Mutating a minibinder against a CopY family transcriptional regulator

The target is a bacterial CopY family transcriptional regulator, with the sequence: MSRSEKPPLSDLENKVMAIVWKLQEVTADQVRQQLDSEPPLKDSTVRTILRRLEEKGYVSHRLDGRTYVYSPQVRSQSVAADAVRSIIERFCGGSLEALLVGMVDREVVSPETLQQLADKIAEQEKQTKKQDAPPQKPRRKRGA

The starting minibinder has the sequence: SPSIIALFLALAEKYGIDDFVEKLRGYLYELVKEQAPNFSEEEVKELYQEIDEFMSFLKNFFKQIMKEEEQQ

Backbone model:
């Protein structure tokens, strides 16, 4: 059983959380306006959902004047990574290698495709890391 | 791990989100079937439900990320 994850989200909570990730800083009214719900939700309902998300650790708020402005407490990529890690722990003994080898063995993905994408991702990770960190690594080429 | 999410995103982009999600779902279902003799019927049902919730989350996540890249 997974032990490391924040509580799961309802469908409505997922929709609200997606808006928070998209806009990065939102009021309850902005969330309500962005929701594609029929009938439209009341502002009080959206505020209750945002409070539940905060209790679950997904968002935090600050005051801007008299208004709460909500921001994501976690990145969507981190939530996705935790969910994938849970699956790996549950079904693959905690081994990413076992997951990938199994997917290749079962022909879910081709080994050629997996190799190409893994190499591409390694290059992209280095570029993202340099973008976030001071430029101190003069090497950027590895095999081409 | 950031690397595994990047790989899943790249696979979703290459095969299409719906196709990749369904392939991954099928693979995880097969893993549950292999482990089924070790679990009760209720546990197997719960594992399938967890997989379905995970696939739904990933599908929405992939759509969000690829939409953000478009709207940059």
């Amino acid at each position: 059983m997974s032990r490391s994850e924040k509580p799961p989200l309802s469908d409505l909570e997922n929709k609200v959380m997606a808006i928070v990730w998209k806009l990065q800083e939102v009021t309850a009214d902005q969330v309500r306006q962005q929701l594609d719900s029929e009938p439209p939700l009341k502002d009080s309902t959206v505020r209750t959902i945002l409070r539940r998300l905060e209790e679950k650790g997904y968002v935090s708020h600050r005051l801007d004047g008299r208004t709460y402005v909500y921001s994501p407490q976690v990145r969507s990529q981190s939530v996705a990574a935790d969910a994938v890690r849970s699956i790996i722990e549950r079904f693959c003994g905690g081994s990413l290698e076992a997951l990938l080898v199994g997917m290749v063995d079962r022909e879910v993905v081709s080994p050629e495709t997996l190799q190409q994408l893994a190499d591409k991702i390694a290059e992209q990770e280095k570029q993202t890391k340099k973008q976030d960190a001071p430029p101190q690594k003069p090497r950027r080429k590895r095999g081409a | 791990s950031p690397s595994i999410i990047a790989l899943f995103l790249a696979l979703a982009e290459k095969y299409g989100i719906d196709d990749f999600v369904e392939k991954l779902r099928g693979y995880l279902y097969e893993l549950v079937k292999e482990q089924a003799p070790n679990f009760s019927e209720e546990e197997v049902k719960e594992l399938y439900q967890e997989i379905d919730e995970f696939m739904s989350f990933l599908k929405n996540f992939f759509k969000q990320i690829m939409k953000e890249e478009e709207q940059q």

All structures here are computed, and so is each judgment of whether a mutation helps, harms or preserves binding; nothing was measured.

The first mutant combines Leu28Tyr and Leu31Val in the binder's second helix with Ile51Leu in its third. Leu28 rests on the target's Ile87, while Leu31 and Ile51 meet the target's Phe91. It is predicted to bind more weakly than the starting design, which remains the current lead. No reliable pose emerges. Reshaping so much of one hydrophobic cluster may spoil its fit, but no single mutation can be blamed.

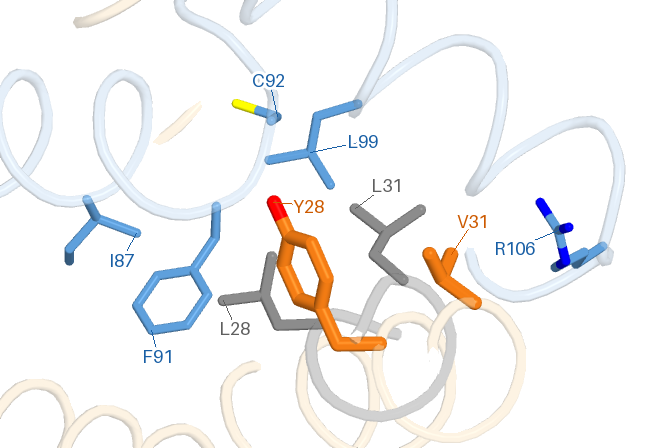
Leu28Tyr and Leu31Val near the target's Ile87 and Phe91, with old side chains gray, new ones orange and target residues blue. The close-ups each come from a single predicted structure, whose polar contacts are dashed; the text follows the consensus of the predictions, so the two can differ.

Next come Leu7Val and Phe8Ile in the first helix, with Glu30Asn in the second. Leu7 lies against the target's Leu100, Leu114, Leu117 and Ile121, Phe8 against its Val84, and Glu30 just grazes its Arg106. Predicted binding is reduced, and the mutant is dropped. Its placement is uncertain, though shorter, beta-branched side chains at 7 and 8 could plausibly underfill this nonpolar surface.

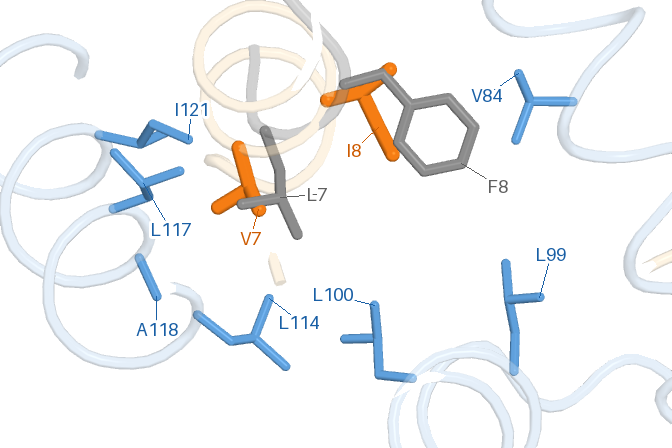
Leu7Val and Phe8Ile, overlaid on the earlier pose, near the target's Val84, Leu100, Leu114, Leu117 and Ile121.

Ser3Arg lengthens a residue near the binder's N-terminus that only brushes the target's Ile121 and Glu125. Predicted binding is essentially unchanged, and serine stays. The arginine forms a salt bridge with Glu125, but the pose shifts: the binder's Ile4 trades the target's Val84 for Glu97 and Leu100, and its Ile5 leaves the target's Ala80 and Ala81. The gains and losses may simply cancel.

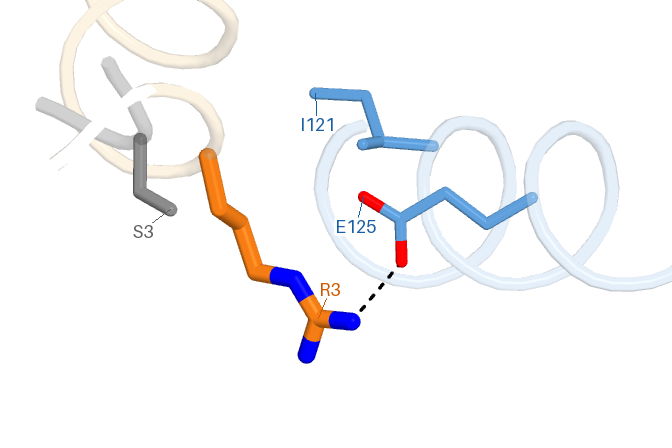
Ser3Arg beside the target's Ile121 and Glu125, with the old binder overlaid on the new pose.

Another mutant joins Ile5Tyr in the first helix to Glu30Arg and Glu34Gln in the second. Ile5 covers the target's Ala80 and Ala81; Glu30 is at the fringe of the target's Arg106, and Glu34 forms a salt bridge with it. The predicted effect is negative, so these are not kept. The model cannot place this binder confidently. Removing acids and adding a positive charge beside Arg106 could hurt, as could the bulky tyrosine.

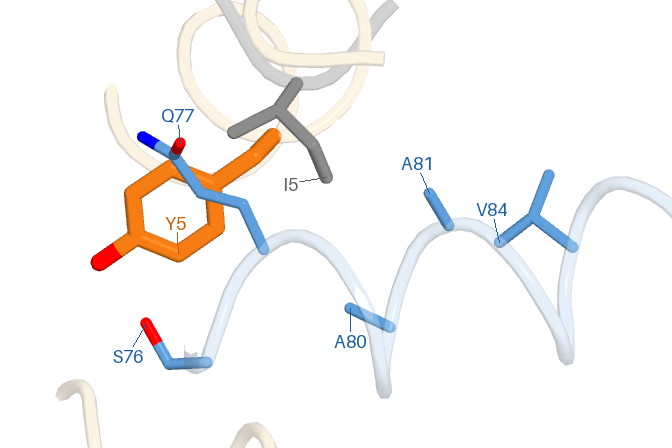
Ile5Tyr near the target's Gln77, Ala80, Ala81 and Val84.

Leu11Phe changes a first-helix residue that contacts the target's Val109 and Leu117. This mutant is predicted to bind far more tightly and becomes the current lead. The ring keeps both partners and also reaches the target's Met103, Thr113 and Leu114, while the binder's Phe20 picks up Val109. Phenylalanine appears to fill a largely hydrophobic pocket that leucine only partly occupied.

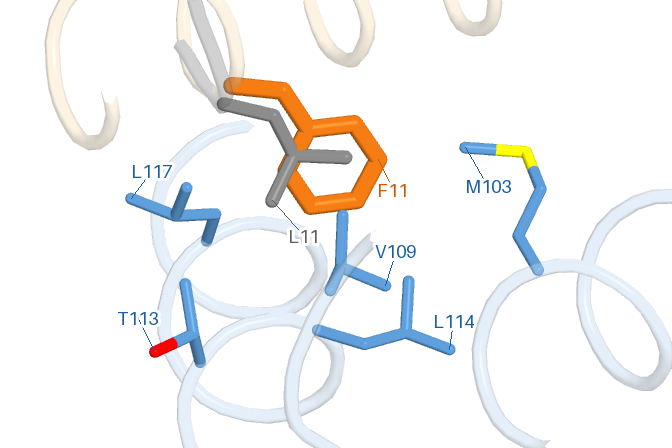
Leu11Phe among the target's Met103, Val109, Thr113, Leu114 and Leu117.

Phe11Gln puts an amide in place of that ring, amid the same target residues from Met103 to Leu117. Predicted binding is sharply reduced, and Phe11 is retained. Glutamine still touches the target's Val109 and hydrogen-bonds to its Thr113 and the backbone of Ser110, but loses Met103, Leu114 and Leu117. Those polar bonds are probably poor payment for the lost nonpolar burial.

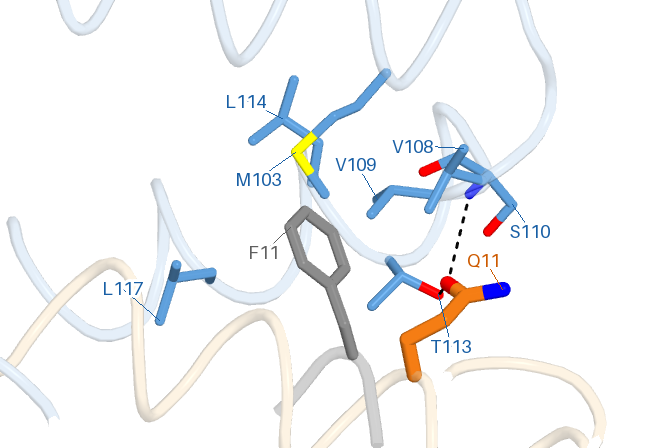
Phe11Gln with the target's Met103, Val109, Ser110, Thr113, Leu114 and Leu117.

In the binder's third helix, Asn60Lys replaces a residue that hydrogen-bonds to the target's Asp11 and leans on its Asn14. The mutation is predicted to weaken binding greatly and is discarded. With no trustworthy pose, I can only suggest that a long, positive side chain sits badly so close to the target's Lys15, despite the nearby aspartate.

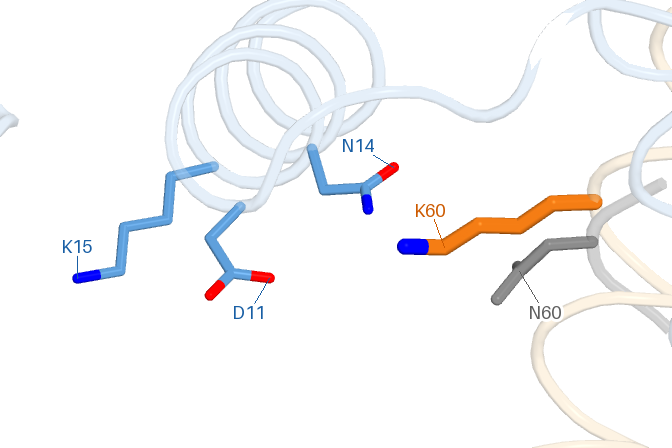
Asn60Lys near the target's Asp11, Asn14 and Lys15.

One turn along, Gln64Arg alters a residue in glancing contact with the target's Ala18, Trp21 and Ser76. The predicted effect is strongly negative, so the current lead stands. Again the pose is unresolved. Arginine may be too bulky here, or be repelled by the target's Lys22.

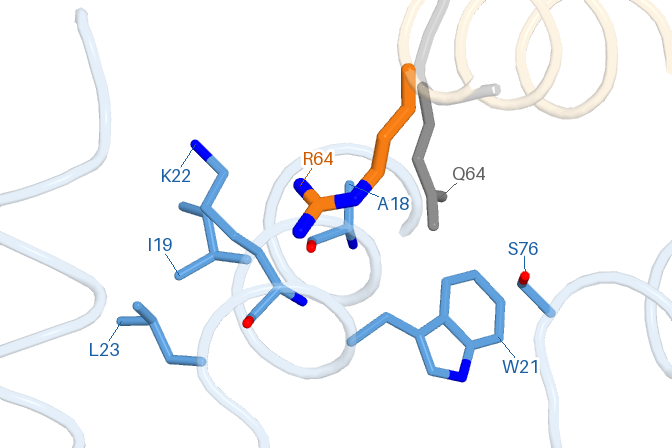
Gln64Arg, overlaid on the earlier pose, near the target's Ala18, Trp21, Lys22 and Ser76.

Leu47Gln makes a third-helix position polar where leucine touches the target's Arg90 and Phe91. Predicted binding is improved, and this mutant, carrying Phe11 and Gln47, becomes the current lead. Glutamine keeps the contact with Phe91 and gives up the one with Arg90. An amide may suit a partly exposed edge better, but the contacts themselves do not explain the gain.

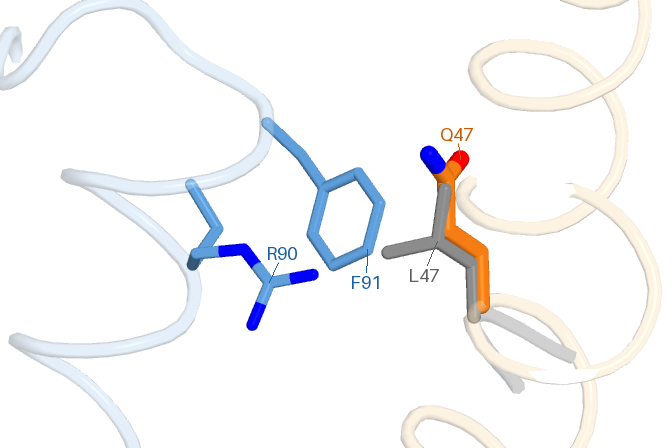
Leu47Gln beside the target's Arg90 and Phe91.

Ile65Glu places an acid late in the third helix, where isoleucine hardly reaches the target's Ser76 and Gln77. Predicted binding stays about the same, and the mutation is not adopted. Glutamate is just as marginal a contact, which suggests that this position contributes little.

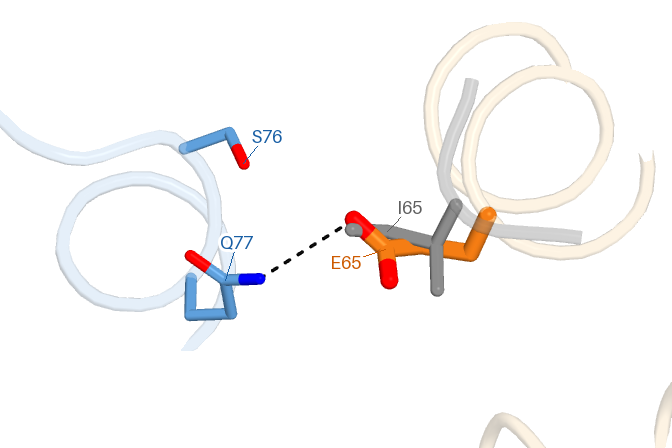
Ile65Glu near the target's Ser76 and Gln77.

Glu30Thr removes a second-helix acid that, in the current lead, lies along the target's Arg106 and forms a salt bridge with it. The predicted effect is neutral, and Glu30 stays. Threonine scarcely meets the arginine, so the ion pair seems dispensable, as solvent-exposed ones often are.

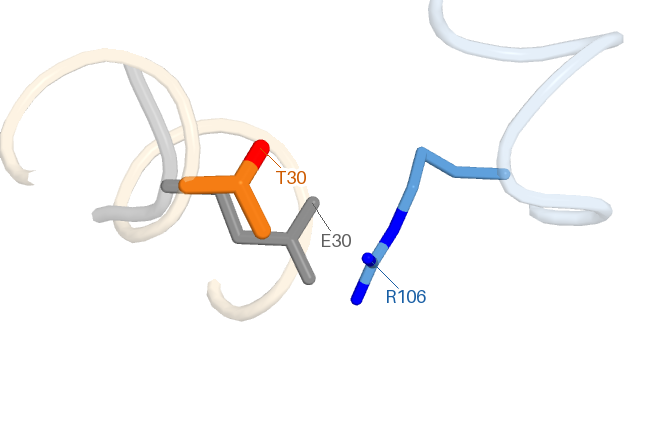
Glu30Thr beside the target's Arg106.

Ala10Gly strips from the first helix a methyl group that rests on the target's Leu117. The mutant is predicted to bind about as well as the current lead, which is kept. Glycine all but loses that contact, while hydrogen bonds appear from the binder's Tyr15 to the target's Ser110 and from its Gln47 to the target's Arg90. Either the methyl matters little or these adjustments offset it.

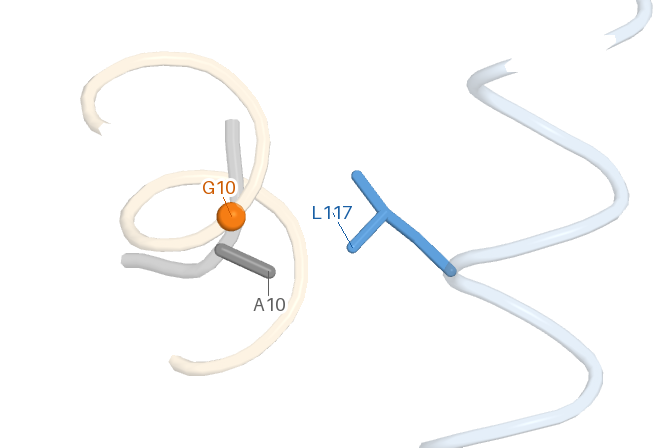
Ala10Gly next to the target's Leu117.

Ile5Tyr now returns on its own, replacing the isoleucine over the target's Ala80 and Ala81. It is predicted to bind much more weakly and is set aside. Tyrosine contacts the target's Gln77 and Ala81 but leaves Ala80; the binder's Phe8 also loses the target's Met103, and its Phe11 loses Thr113. Alanines let a partner helix come close, and a large ring probably disturbs that approach. This mutation may therefore have contributed to the earlier triple mutant's predicted loss.

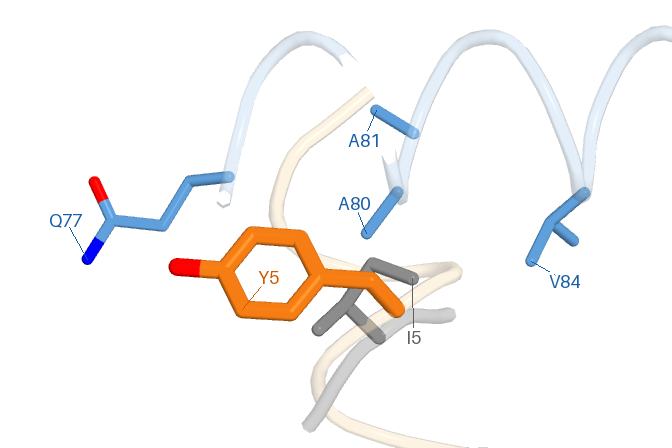
Ile5Tyr against the target's Gln77, Ala80, Ala81 and Val84.

Phe61Thr shrinks a third-helix side chain lying on the target's Ser76, Gln77 and Ala80. Predicted binding is little changed, and phenylalanine is retained. Threonine still meets Ser76 and Ala80, while the binder's Phe54 moves from the target's Ala83 and Val84 to its Ser86. The interface seems able to settle around a smaller residue here.

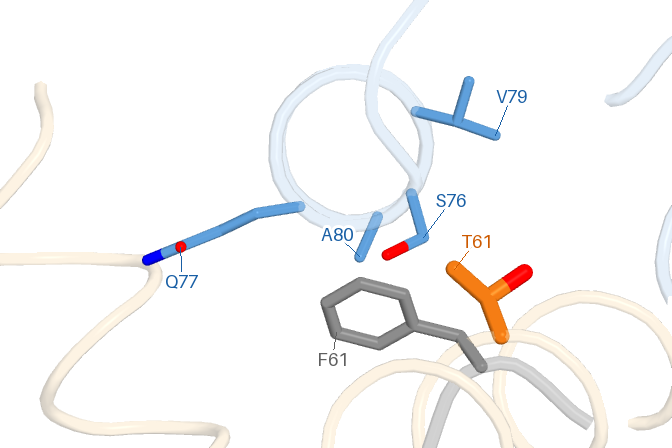
Phe61Thr near the target's Ser76, Gln77, Val79 and Ala80.

The next mutant combines Ile5Val, Asn60Pro and Gln64Met. In the current lead, Ile5 covers the target's Ala80 and Ala81, Asn60 lies against its Asn14 and Lys15, and Gln64 hydrogen-bonds to its Ser76. Together they are predicted to strengthen binding, and all are carried into the new current lead. Val5 and Pro60 keep their predecessors' partners, Met64 settles on the target's Ala18, Trp21 and Lys22, and the backbone of the binder's Ser56 gains a hydrogen bond to the target's Asn14. Methionine against tryptophan is an attractive explanation, and unlike the lysine and arginine tried earlier, Pro60 and Met64 bring no charge near the target's lysines. Still, none of these mutations was tested alone, so the credit belongs to the set.

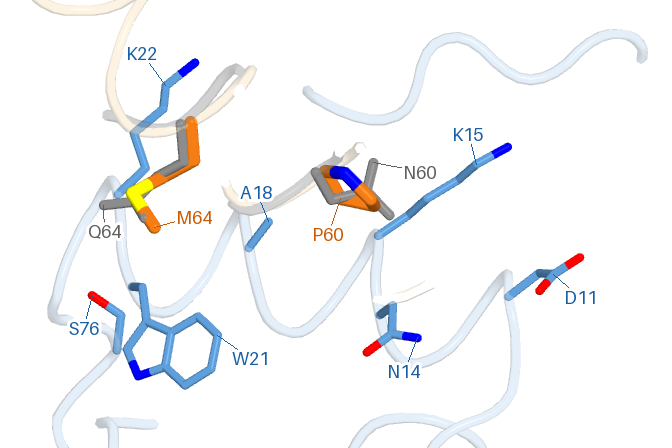
Gln64Met and Asn60Pro along the target's Asn14, Lys15, Ala18, Trp21 and Lys22.

Ile4Val, Tyr27Phe and Phe61Tyr make one conservative change in each helix. Ile4 touches the target's Val84 and Leu96, Tyr27 its Gly102, Met103, Arg106 and Val108, and Phe61 its Ser76 and Ala80. There is no clear change in predicted binding, and none is kept. Val4 and Tyr61 have the same partners as before, while Phe27 exchanges the target's Val108 for Leu99. Similar shapes presumably preserve the fit, though opposing effects could be hidden.

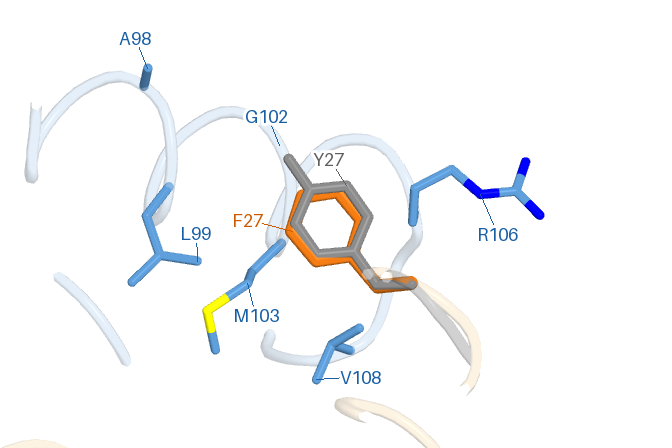
Tyr27Phe among the target's Leu99, Gly102, Met103, Arg106 and Val108.

Ser3Thr, Val5Leu and Phe8Met all fall in the first helix. Ser3 skims the target's Ile121 and Glu125, Val5 sits on its Ala80 and Ala81, and Phe8 contacts its Val84 and Leu99. This combination is predicted to bind far more weakly and is dropped. No dependable pose is found. Leucine might crowd the alanines, or methionine might fill the ring's space poorly, but the causes cannot be separated.

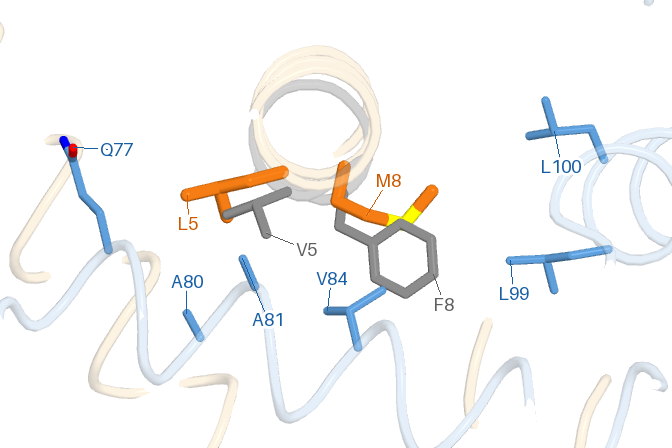
Val5Leu and Phe8Met near the target's Ala80, Ala81, Val84 and Leu99.

Taken alone, Phe61Tyr adds a hydroxyl to the ring over the target's Ser76 and Ala80. Predicted binding is unchanged, so the current lead stays. Tyrosine makes the same contacts, and, taken with the threonine result, this suggests a tolerant position.

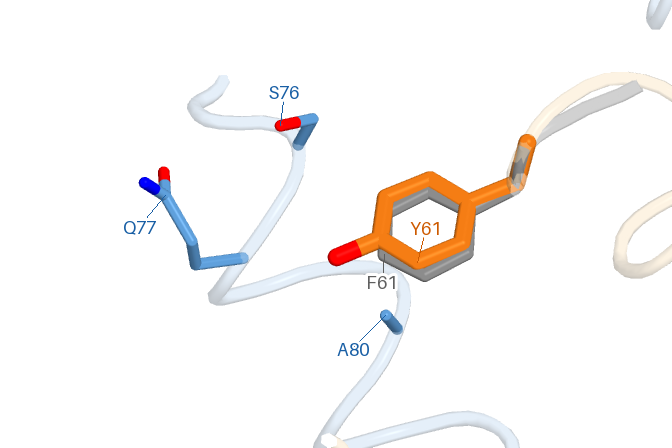
Phe61Tyr beside the target's Ser76, Gln77 and Ala80.

Tyr27Phe, also alone, removes the hydroxyl from the ring lying across the target's Gly102, Met103, Arg106 and Val108. The predicted effect is negligible, and tyrosine remains. Phenylalanine keeps all these partners, so the ring probably does the work.

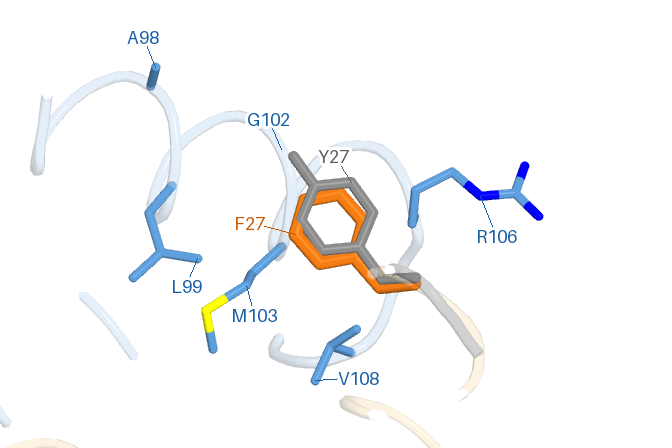
Tyr27Phe against the target's Gly102, Met103, Arg106 and Val108.

The best design overall carries Ile5Val, Leu11Phe, Leu47Gln, Asn60Pro and Gln64Met. It has a confidently modelled interface and is predicted to bind far more tightly than the starting design. Its sequence is: SPSIVALFLAFAEKYGIDDFVEKLRGYLYELVKEQAPNFSEEEVKEQYQEIDEFMSFLKPFFKMIMKEEEQQ

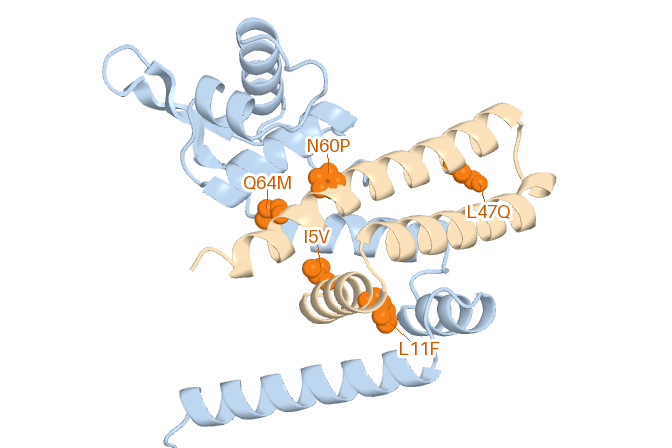
The whole final complex, with the target pale blue, the binder pale orange and the side chains that differ from the start as orange spheres.

Against this target, the predictions favor well-fitted hydrophobic packing. The clearest preference is for phenylalanine at binder position 11, in the pocket formed by the target's Met103, Val109, Thr113, Leu114 and Leu117. Nearby, the binder's Leu7 and Phe8 cover more nonpolar surface, and position 27 accepts either phenylalanine or tyrosine over the target's Gly102 and Met103. The binder's Leu28, Leu31, Val32, Ile51 and Phe54 gather around the target's Ile87 and Phe91, with glutamine preferred to leucine at neighboring position 47. Leu7, Phe8, Leu28, Leu31 and Ile51 were changed only in groups, each predicted to weaken binding, so keeping them is the cautious choice.

The predictions also favor a compact valine or isoleucine at binder position 5, over the target's Ala80 and Ala81, and, as a set with Val5, proline at 60 and methionine at 64 along the target helix bearing Asn14 and Trp21. Binder positions 3, 10, 30, 61 and 65 tolerate the single changes tried, and neither adding a salt bridge at 3 nor removing one at 30 moves predicted binding appreciably. What the predictions argue against is a polar side chain at 11, a bulky ring at 5, and a positive charge at 60 or 64.